Side-chain substitutions in a nanobody designed against DNA polymerase subunit beta

The target is a protein annotated as DNA polymerase subunit beta from the TACK group of archaea, and the sequence used may represent one domain of it. The site combines charged helical surfaces with loops that expose proline and leucine side chains.

Target sequence: MLQKWRTYVKKIAKAFKKELPDAEIYIFGSVTEGREVGGSDVDILVVSNLLPSSNLERAKLKAKIEKDLKLPLYHPFEMHLANKEEAKHYLKHVKKLEKLNKTSAHS

Starting nanobody, 118 residues: QVQLQESGGGLVQAGGSLRLSCAASGYIYIIHMTGWYRQAPGKEREFVAAIRDDGRTGYADSVKGRFTISRDNAKNTVYLQMNSLKPEDTAVYYCAAYDKYDPGYRYWGQGTQVTVSS

In silico complex, binder last:
Amino acid sequence: MLQKWRTYVKKIAKAFKKELPDAEIYIFGSVTEGREVGGSDVDILVVSNLLPSSNLERAKLKAKIEKDLKLPLYHPFEMHLANKEEAKHYLKHVKKLEKLNKTSAHS
Amino acid sequence: QVQLQESGGGLVQAGGSLRLSCAASGYIYIIHMTGWYRQAPGKEREFVAAIRDDGRTGYADSVKGRFTISRDNAKNTVYLQMNSLKPEDTAVYYCAAYDKYDPGYRYWGQGTQVTVSS
């Protein structure tokens, strides 16, 4: 799964855009810096103004994405959900963000 | 079941304005978000704008600053005010309502044609 992480990230991004059609998707962490080793996580930031404010509803959304993609319980993808205000924290403190190319919001 | 009825489409010259309406009926209590999508011939359907039941809004980059989504809860109607229209805005516009109990499921209207002439 980690060796094919870009393929899975694209699938995860497409699934989030279906639920949050204004979403912008970023990746960061060791895999984007070329420093990946065994056990590395792939960090995914999902930024959307349509994101529910409730932590419970955000957790339900993440669980739905994991279920729809049939991700195993211990998958390497760390999914961070933020509205634009919360995303300022990631933009300030993350060394390198890679924005994913646009995907169609086709249903 | 939820039914959606779009209206307000038509022919307009570039730089003009239109307001689209999406009236919802039926079991409207299951809707948590309503939005607009558009599809030009030979292209994939694309997101335009959406409004949540709590009033938060989201827009595609291509329409930010020109289009405004709003809701009138008394009429169960969502509006898309489209200003500064361009020929590339030409498409069939579809209203979509999101089911709060079946995430990912959307109810669709039949669409309304918008044509922007140069």

All structures and outcomes here are computed, not measured. Residues are numbered sequentially along each chain, without an antibody numbering scheme. Each step makes substitutions in the binder and compares the variant with the template, the best design up to that point.

At the start, binder Met33, Ala50 and Arg52 gather around target Leu50, while binder Phe47 and Tyr98 rest on target Pro21. The binder's third complementarity-determining loop, CDR3, reaches the helical residues Glu19 and Lys64 of the target.

Step 1 introduces Arg56Ala and Gly58Arg in CDR2. Arg56 grazes target Asn49, Leu50, Leu51 and Asn83, and Gly58 grazes target Asp22 and Leu50. The pair likely makes a much looser binder than the template, according to the prediction. No reliable pose emerges. A long arginine may not fit where glycine lies against the target, although the two changes cannot be separated.

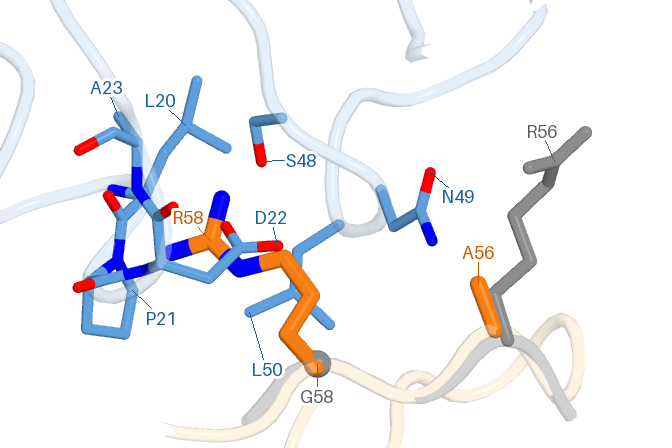
Arg56Ala and Gly58Arg near target Asp22, Asn49 and Leu50, with old side chains gray, new ones orange and target residues blue. Dashes in these pictures mark polar contacts in a single prediction; a bond that most other predictions lack is treated as absent in the text.

Step 2 combines Arg52Tyr with Thr57Asn. Arg52 hydrogen bonds to the backbone of target Leu50 and packs against Leu50 and Pro52, whereas Thr57 only brushes target Asn49 and Leu50. Carrying both, the binder is severely impaired in predicted binding and has no dependable placement. A rigid tyrosine ring probably cannot reproduce the reach and hydrogen bonding of arginine.

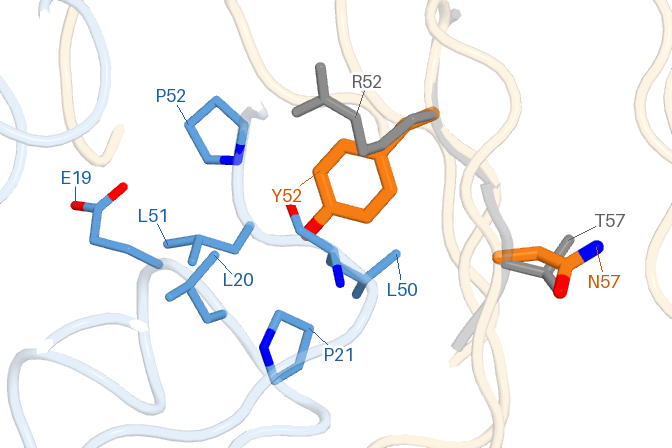
Arg52Tyr and Thr57Asn with target Pro21, Leu50, Leu51 and Pro52.

Step 3 makes Ala50Val and Gly58Leu, at two small CDR2 residues facing target Leu50. Alanine packs on it and glycine just reaches it. The variant shows a large loss of predicted affinity, with no convincing pose. Although both new side chains are hydrophobic, their bulk may keep the target leucine from settling against the binder.

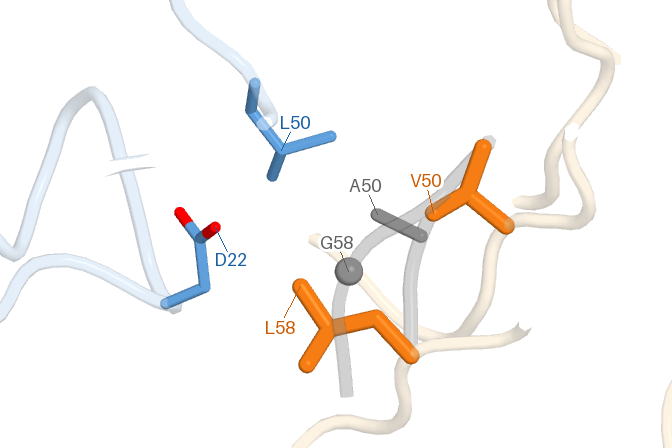
Ala50Val and Gly58Leu beside target Asp22 and Leu50.

Step 4 pairs Gly58Leu with Pro103Ala, which replaces a CDR3 proline lying against target Lys64. It seems from the prediction that this variant binds far less strongly than the template. Its placement is again uncertain. Leu58, shared with the previous step, is a plausible cause, but alanine also offers the lysine less surface than proline does.

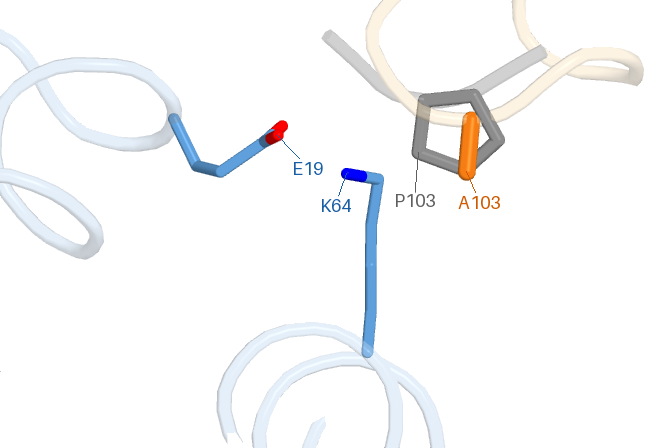
Pro103Ala with target Glu19 and Lys64.

Step 5 applies Ala50Pro and Gly58His to the two small residues beside target Leu50. The model expects binding to fall sharply and finds no trustworthy pose. Proline removes a backbone hydrogen bond donor and may distort the binder's strand, while histidine puts a ring where there was no side chain.

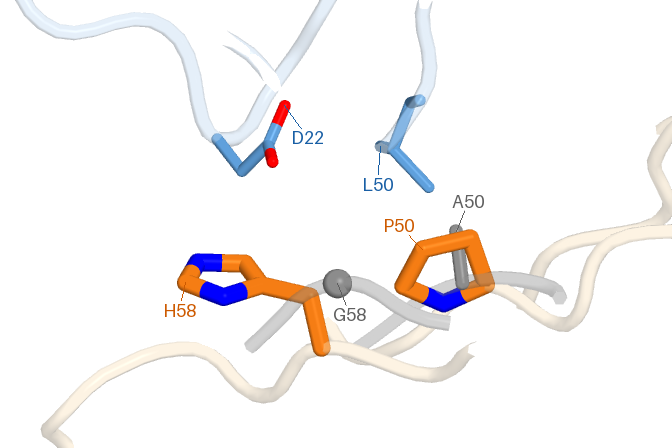
Ala50Pro and Gly58His beside target Asp22 and Leu50.

Step 6 introduces Tyr98Arg and Gly104Arg in CDR3. Tyr98 packs on target Pro21, and the backbone of Gly104 hydrogen bonds to target Glu19. The predicted hold on the target loosens greatly, leaving no well-defined complex. Arginine might seem a good partner for the glutamate, but the existing bond comes from the backbone and may depend on the close approach that glycine allows.

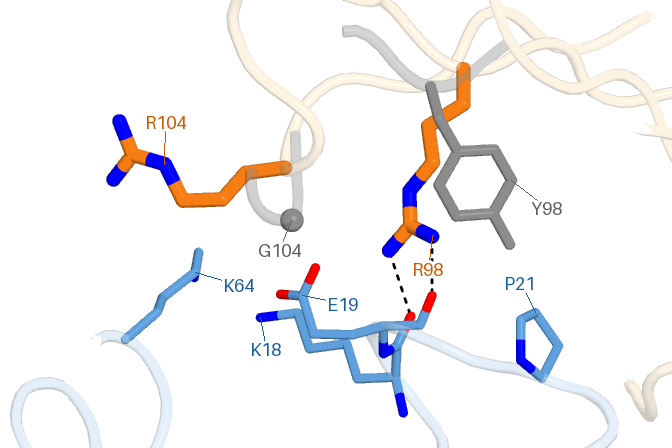
Tyr98Arg and Gly104Arg with target Lys18, Glu19, Pro21 and Lys64.

Step 7 combines Arg56Ser, at a residue that skims the target's Asn49 to Leu51 loop, with Pro103Ile, at the residue resting on target Lys64. Together they likely make a tighter binder in the model, and the variant becomes the template. Ile103 packs on target Glu19, Lys60 and Lys64 and forms a backbone hydrogen bond to Lys64. Binder Arg106 gains packing on target Lys18, while Ser56 stays marginal. Isoleucine suits the hydrocarbon stems of these charged residues and plausibly drives the gain, though it is not tested alone.

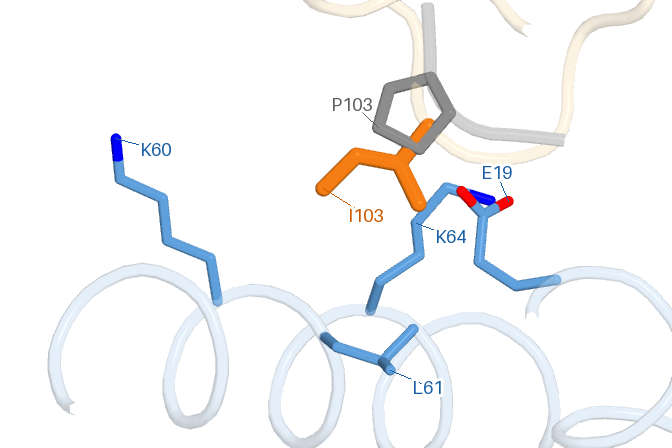
Pro103Ile among target Glu19, Lys60, Leu61 and Lys64.

Step 8 makes Arg52Val and Tyr59Trp. Arg52 supplies the hydrogen bond to the backbone of target Leu50, and Tyr59 lightly touches target Asp22. Carrying these, the binder is predicted to be greatly impaired relative to the template. Val52 still packs on Leu50 but loses the hydrogen bond and the contact with Pro52, and Trp59 adds no new contact. Binder Ile103 also leaves target Glu19, and binder Arg106 and Trp108 leave target Ser107. Hydrophobic contact alone appears insufficient at position 52.

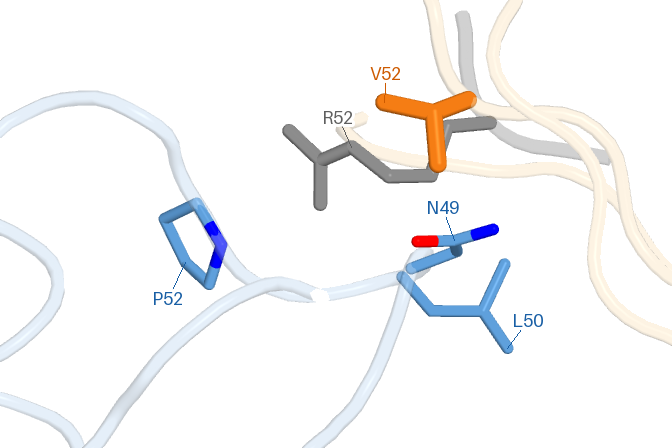
Arg52Val with target Asn49, Leu50 and Pro52.

Step 9 pairs Ile103Leu with Arg106Ser. Ile103 touches target Glu19, Lys60 and Lys64. Arg106 packs on target Lys18, despite their like charges, and on Ser107, and it hydrogen bonds to the backbone of target His106. The result is a large loss of predicted affinity. Leu103 keeps only the packing on Lys64, Ser106 makes no stable contact, and binder Trp108 loses target Ser107. The branching of isoleucine may matter, but removing the arginine's contacts could equally explain the loss.

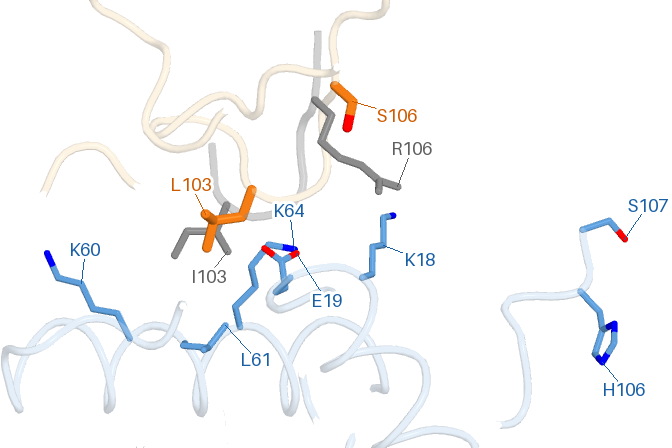
Ile103Leu and Arg106Ser with target Lys18, Glu19, Lys60, Lys64, His106 and Ser107.

Step 10 introduces Arg52Lys and Gly104Lys, at the residues that hydrogen bond to target Leu50 and Glu19, respectively. The variant seems to bind much more weakly than the template in the prediction, and no credible pose is found. Lysine keeps the charge at position 52 but lacks arginine's flat, multiply bonding tip. At position 104 it may crowd the backbone contact.

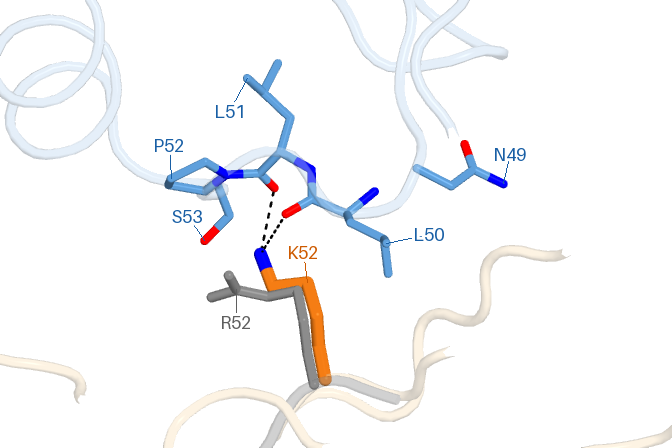
Arg52Lys beside the target segment from Asn49 to Ser53.

Step 11 makes Ser56Gly and Gly58Asp. Both old residues lightly touch target Leu50, with Ser56 also near Asn49 and Gly58 near Asp22. The model expects binding to drop steeply and cannot place the binder with confidence. Asp58 could be repelled by target Asp22, but positive and neutral replacements fare as poorly, so lack of room is the more general inference.

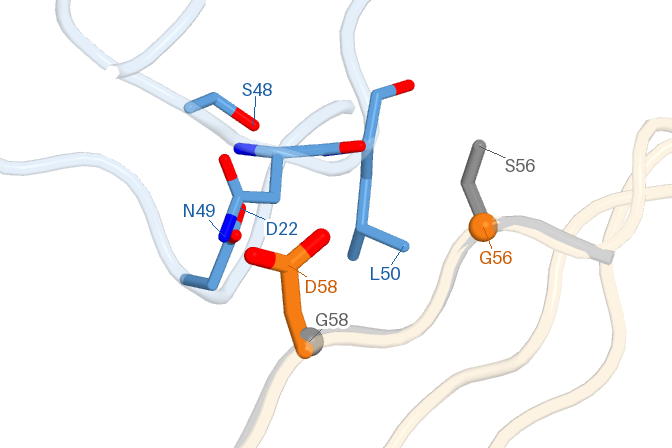
Ser56Gly and Gly58Asp with target Asp22, Ser48, Asn49 and Leu50.

Step 12 combines Ser56Thr, at the edge of target Asn49 and Leu50, with Arg106Trp, which replaces the arginine contacting target Lys18, His106 and Ser107. The modelled hold on the target loosens, though less drastically than in the preceding step. Thr56 packs on Asn49, but Trp106 only grazes target Lys18 and Glu19. Binder His32 and Arg52 gain hydrogen bonds to the backbone of target Leu50 and Leu51, respectively, and binder Tyr37 meets target Pro21. These additions apparently do not offset the lost Arg106 contacts, the separation of Arg52 from target Pro52, and that of Ile103 from target Glu19 and Lys60.

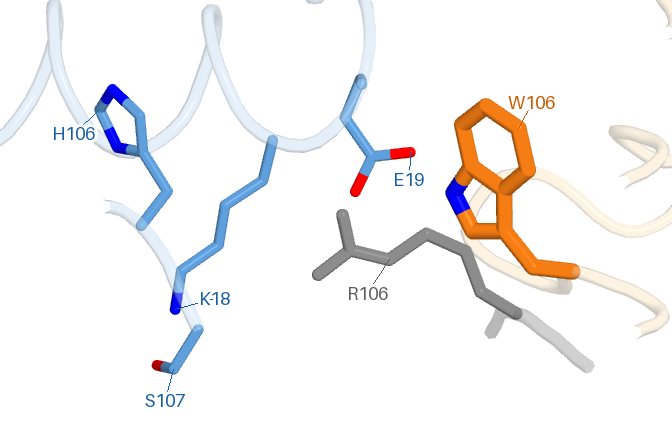
Arg106Trp with target Lys18, Glu19, His106 and Ser107.

Step 13 applies Ala50Phe and Arg52Lys to two residues that pack on target Leu50, the arginine also bonding to its backbone. This pair likely makes a far looser binder, as computed, with no reliable pose. Phenylalanine may occupy the space the target leucine needs, and lysine may again be a poor stand-in for arginine.

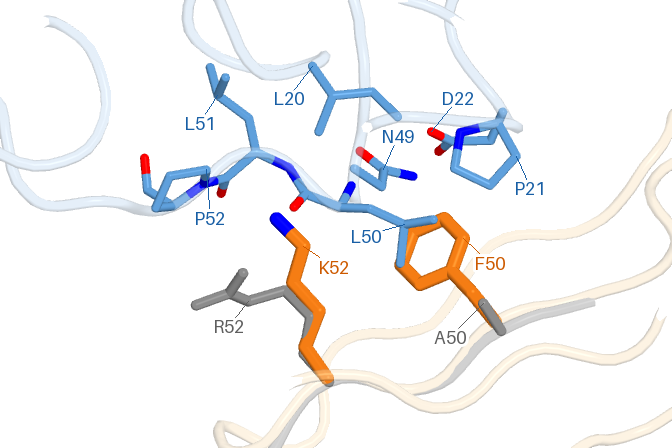
Ala50Phe and Arg52Lys with target Pro21, Asp22, Leu50 and Pro52.

Step 14 pairs Arg52Tyr, at the contact with target Leu50 and Pro52, with Tyr59Pro, at a slight contact with target Asp22. Carrying them, the binder is strongly impaired in predicted binding, and its position is unresolved. The result agrees with a need for arginine at position 52, although a proline in the strand could be disruptive by itself.

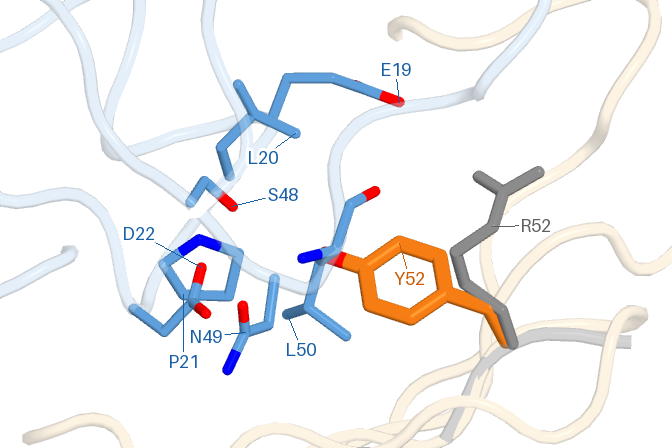
Arg52Tyr with target Pro21, Asp22, Asn49 and Leu50.

Step 15 introduces Tyr29Ser in CDR1 and Tyr98Gly in CDR3. Tyr29 has no stable target contact, and in this template Tyr98 only skims target Lys18, Glu19 and Pro21. The variant shows a gain in predicted affinity and becomes the template. Neither new residue makes a steady contact, but the pose shifts. Binder His32 now hydrogen bonds to target Glu19, and binder Asp54 to target Ser53, including its backbone. Arg52 gives up its packing on target Leu50, and Ile103 moves away from target Glu19 and Lys60. Removing a bulky ring may let the binder settle differently, although neither substitution can be credited alone.

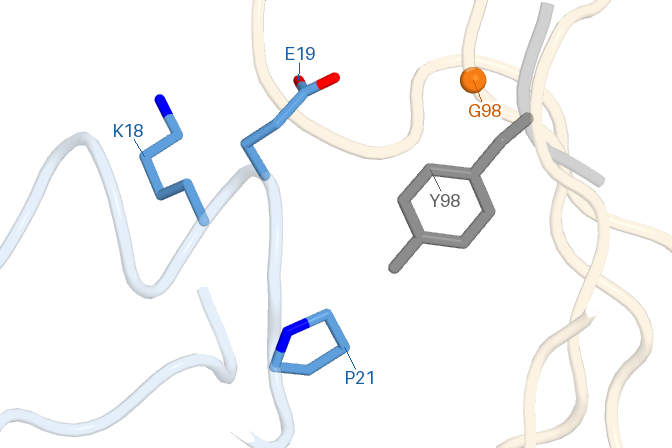
Tyr98Gly with target Lys18, Glu19 and Pro21.

Step 16 makes Asp102Gln and Ile103Asp. The backbone of Asp102 hydrogen bonds to target Lys64, and Ile103 now packs on target Ala15, Lys18, Lys64 and Asp68. This variant seems, in the prediction, to bind far less strongly than the template. The pose moves again: Gln102 merely brushes target Glu19 and Lys64, Asp103 has no lasting contact, and the hydrogen bonds from binder His32 and Asp54 disappear. Despite the nearby lysines, position 103 appears to need nonpolar packing more than a negative charge.

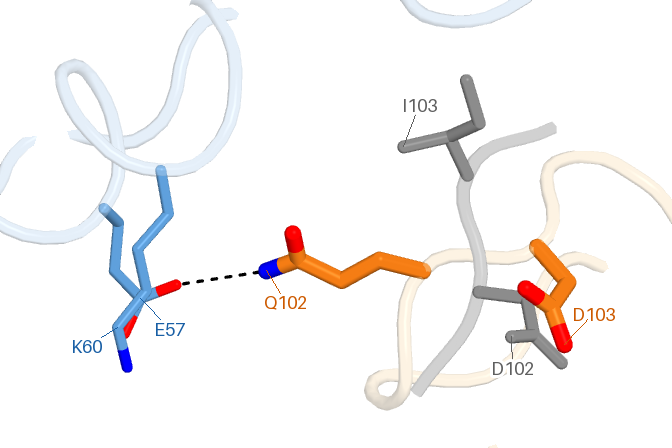
Asp102Gln and Ile103Asp with target Glu57 and Lys60.

Step 17 combines Asp102Glu, at the backbone bond to target Lys64, with Tyr105Phe, at a ring lying on target Pro21. The model expects binding to rise, and the variant becomes the template. Glu102 keeps the backbone bond, though its charge lies close to that of target Asp68, and Phe105 keeps the packing on Pro21. Dropping the hydroxyl may suit this nonpolar contact, but the contacts change too little to explain the gain.

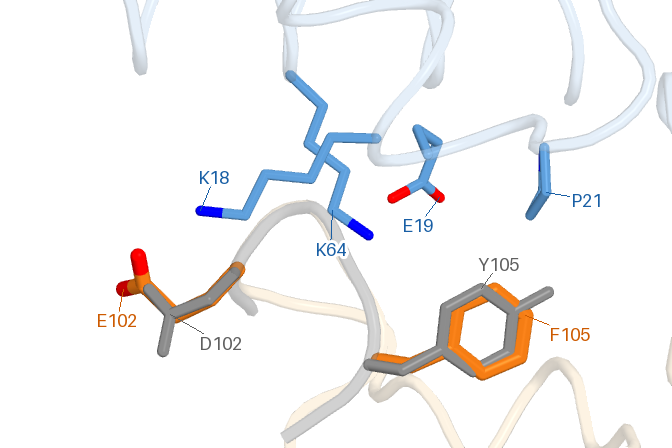
Asp102Glu and Tyr105Phe with target Lys18, Glu19, Pro21 and Lys64.

Step 18 introduces Gly58Thr and Gly104Glu. Gly58 sits lightly against target Asp22 and Leu50, and Gly104 bonds through its backbone to target Glu19. The predicted hold loosens markedly, and no dependable pose remains. Glu104 would bring like charge toward Glu19, but the variants with arginine or lysine here also lose their pose, suggesting that either glycine site may have little room for a side chain.

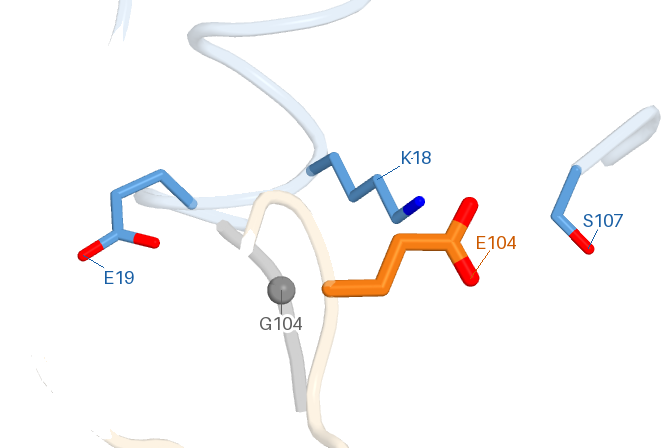
Gly104Glu with target Lys18, Glu19 and Ser107.

The best design overall is the template from step 17, carrying Tyr29Ser, Arg56Ser, Tyr98Gly, Asp102Glu, Pro103Ile and Tyr105Phe. It is predicted to bind far better than the starting nanobody, and its modelled interface is confident.

Final sequence: QVQLQESGGGLVQAGGSLRLSCAASGYISIIHMTGWYRQAPGKEREFVAAIRDDGSTGYADSVKGRFTISRDNAKNTVYLQMNSLKPEDTAVYYCAAGDKYEIGFRYWGQGTQVTVSS

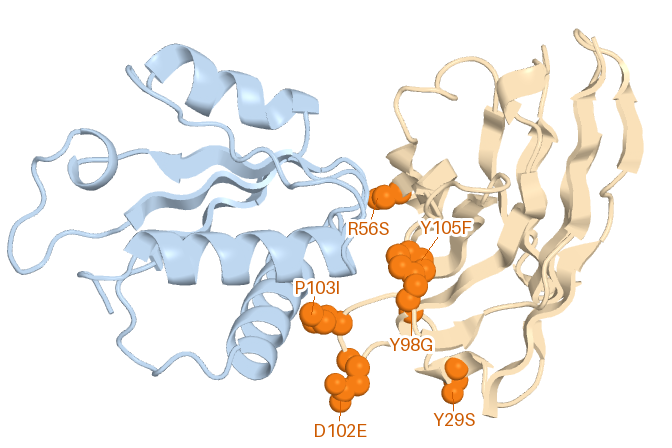
The final complex, with the target pale blue, the binder pale orange and side chains that differ from the start shown as orange spheres.

On the target's loops, the predictions favor nonpolar packing flanked by hydrogen bonds. Binder Tyr37, Phe47 and Phe105 cover target Pro21 with aromatic rings, and binder Met33 and a small Ala50 receive target Leu50. Binder Arg52 bonds to the Leu50 backbone and packs on target Pro52, while binder Asp54 bonds to the backbone of target Ser53.

On the helices, they favor a branched hydrophobic residue at binder position 103, with isoleucine the best of those tried, lying against target Ala15, Lys18, Lys64 and Asp68. The backbones of binder Asp99 and Glu102 bond to target Lys64, while binder His32 and the backbone of Gly104 engage target Glu19. Small residues are accepted at binder positions 29, 56 and 98.

The predictions disfavor adding side chains at binder Gly58 and Gly104, enlarging Ala50, replacing Arg52 or placing aspartate at position 103. Replacing Arg106 also accompanies predicted losses in the earlier pose. Because every substitution is made in a pair, these preferences remain inferences, best supported where several different replacements give the same outcome.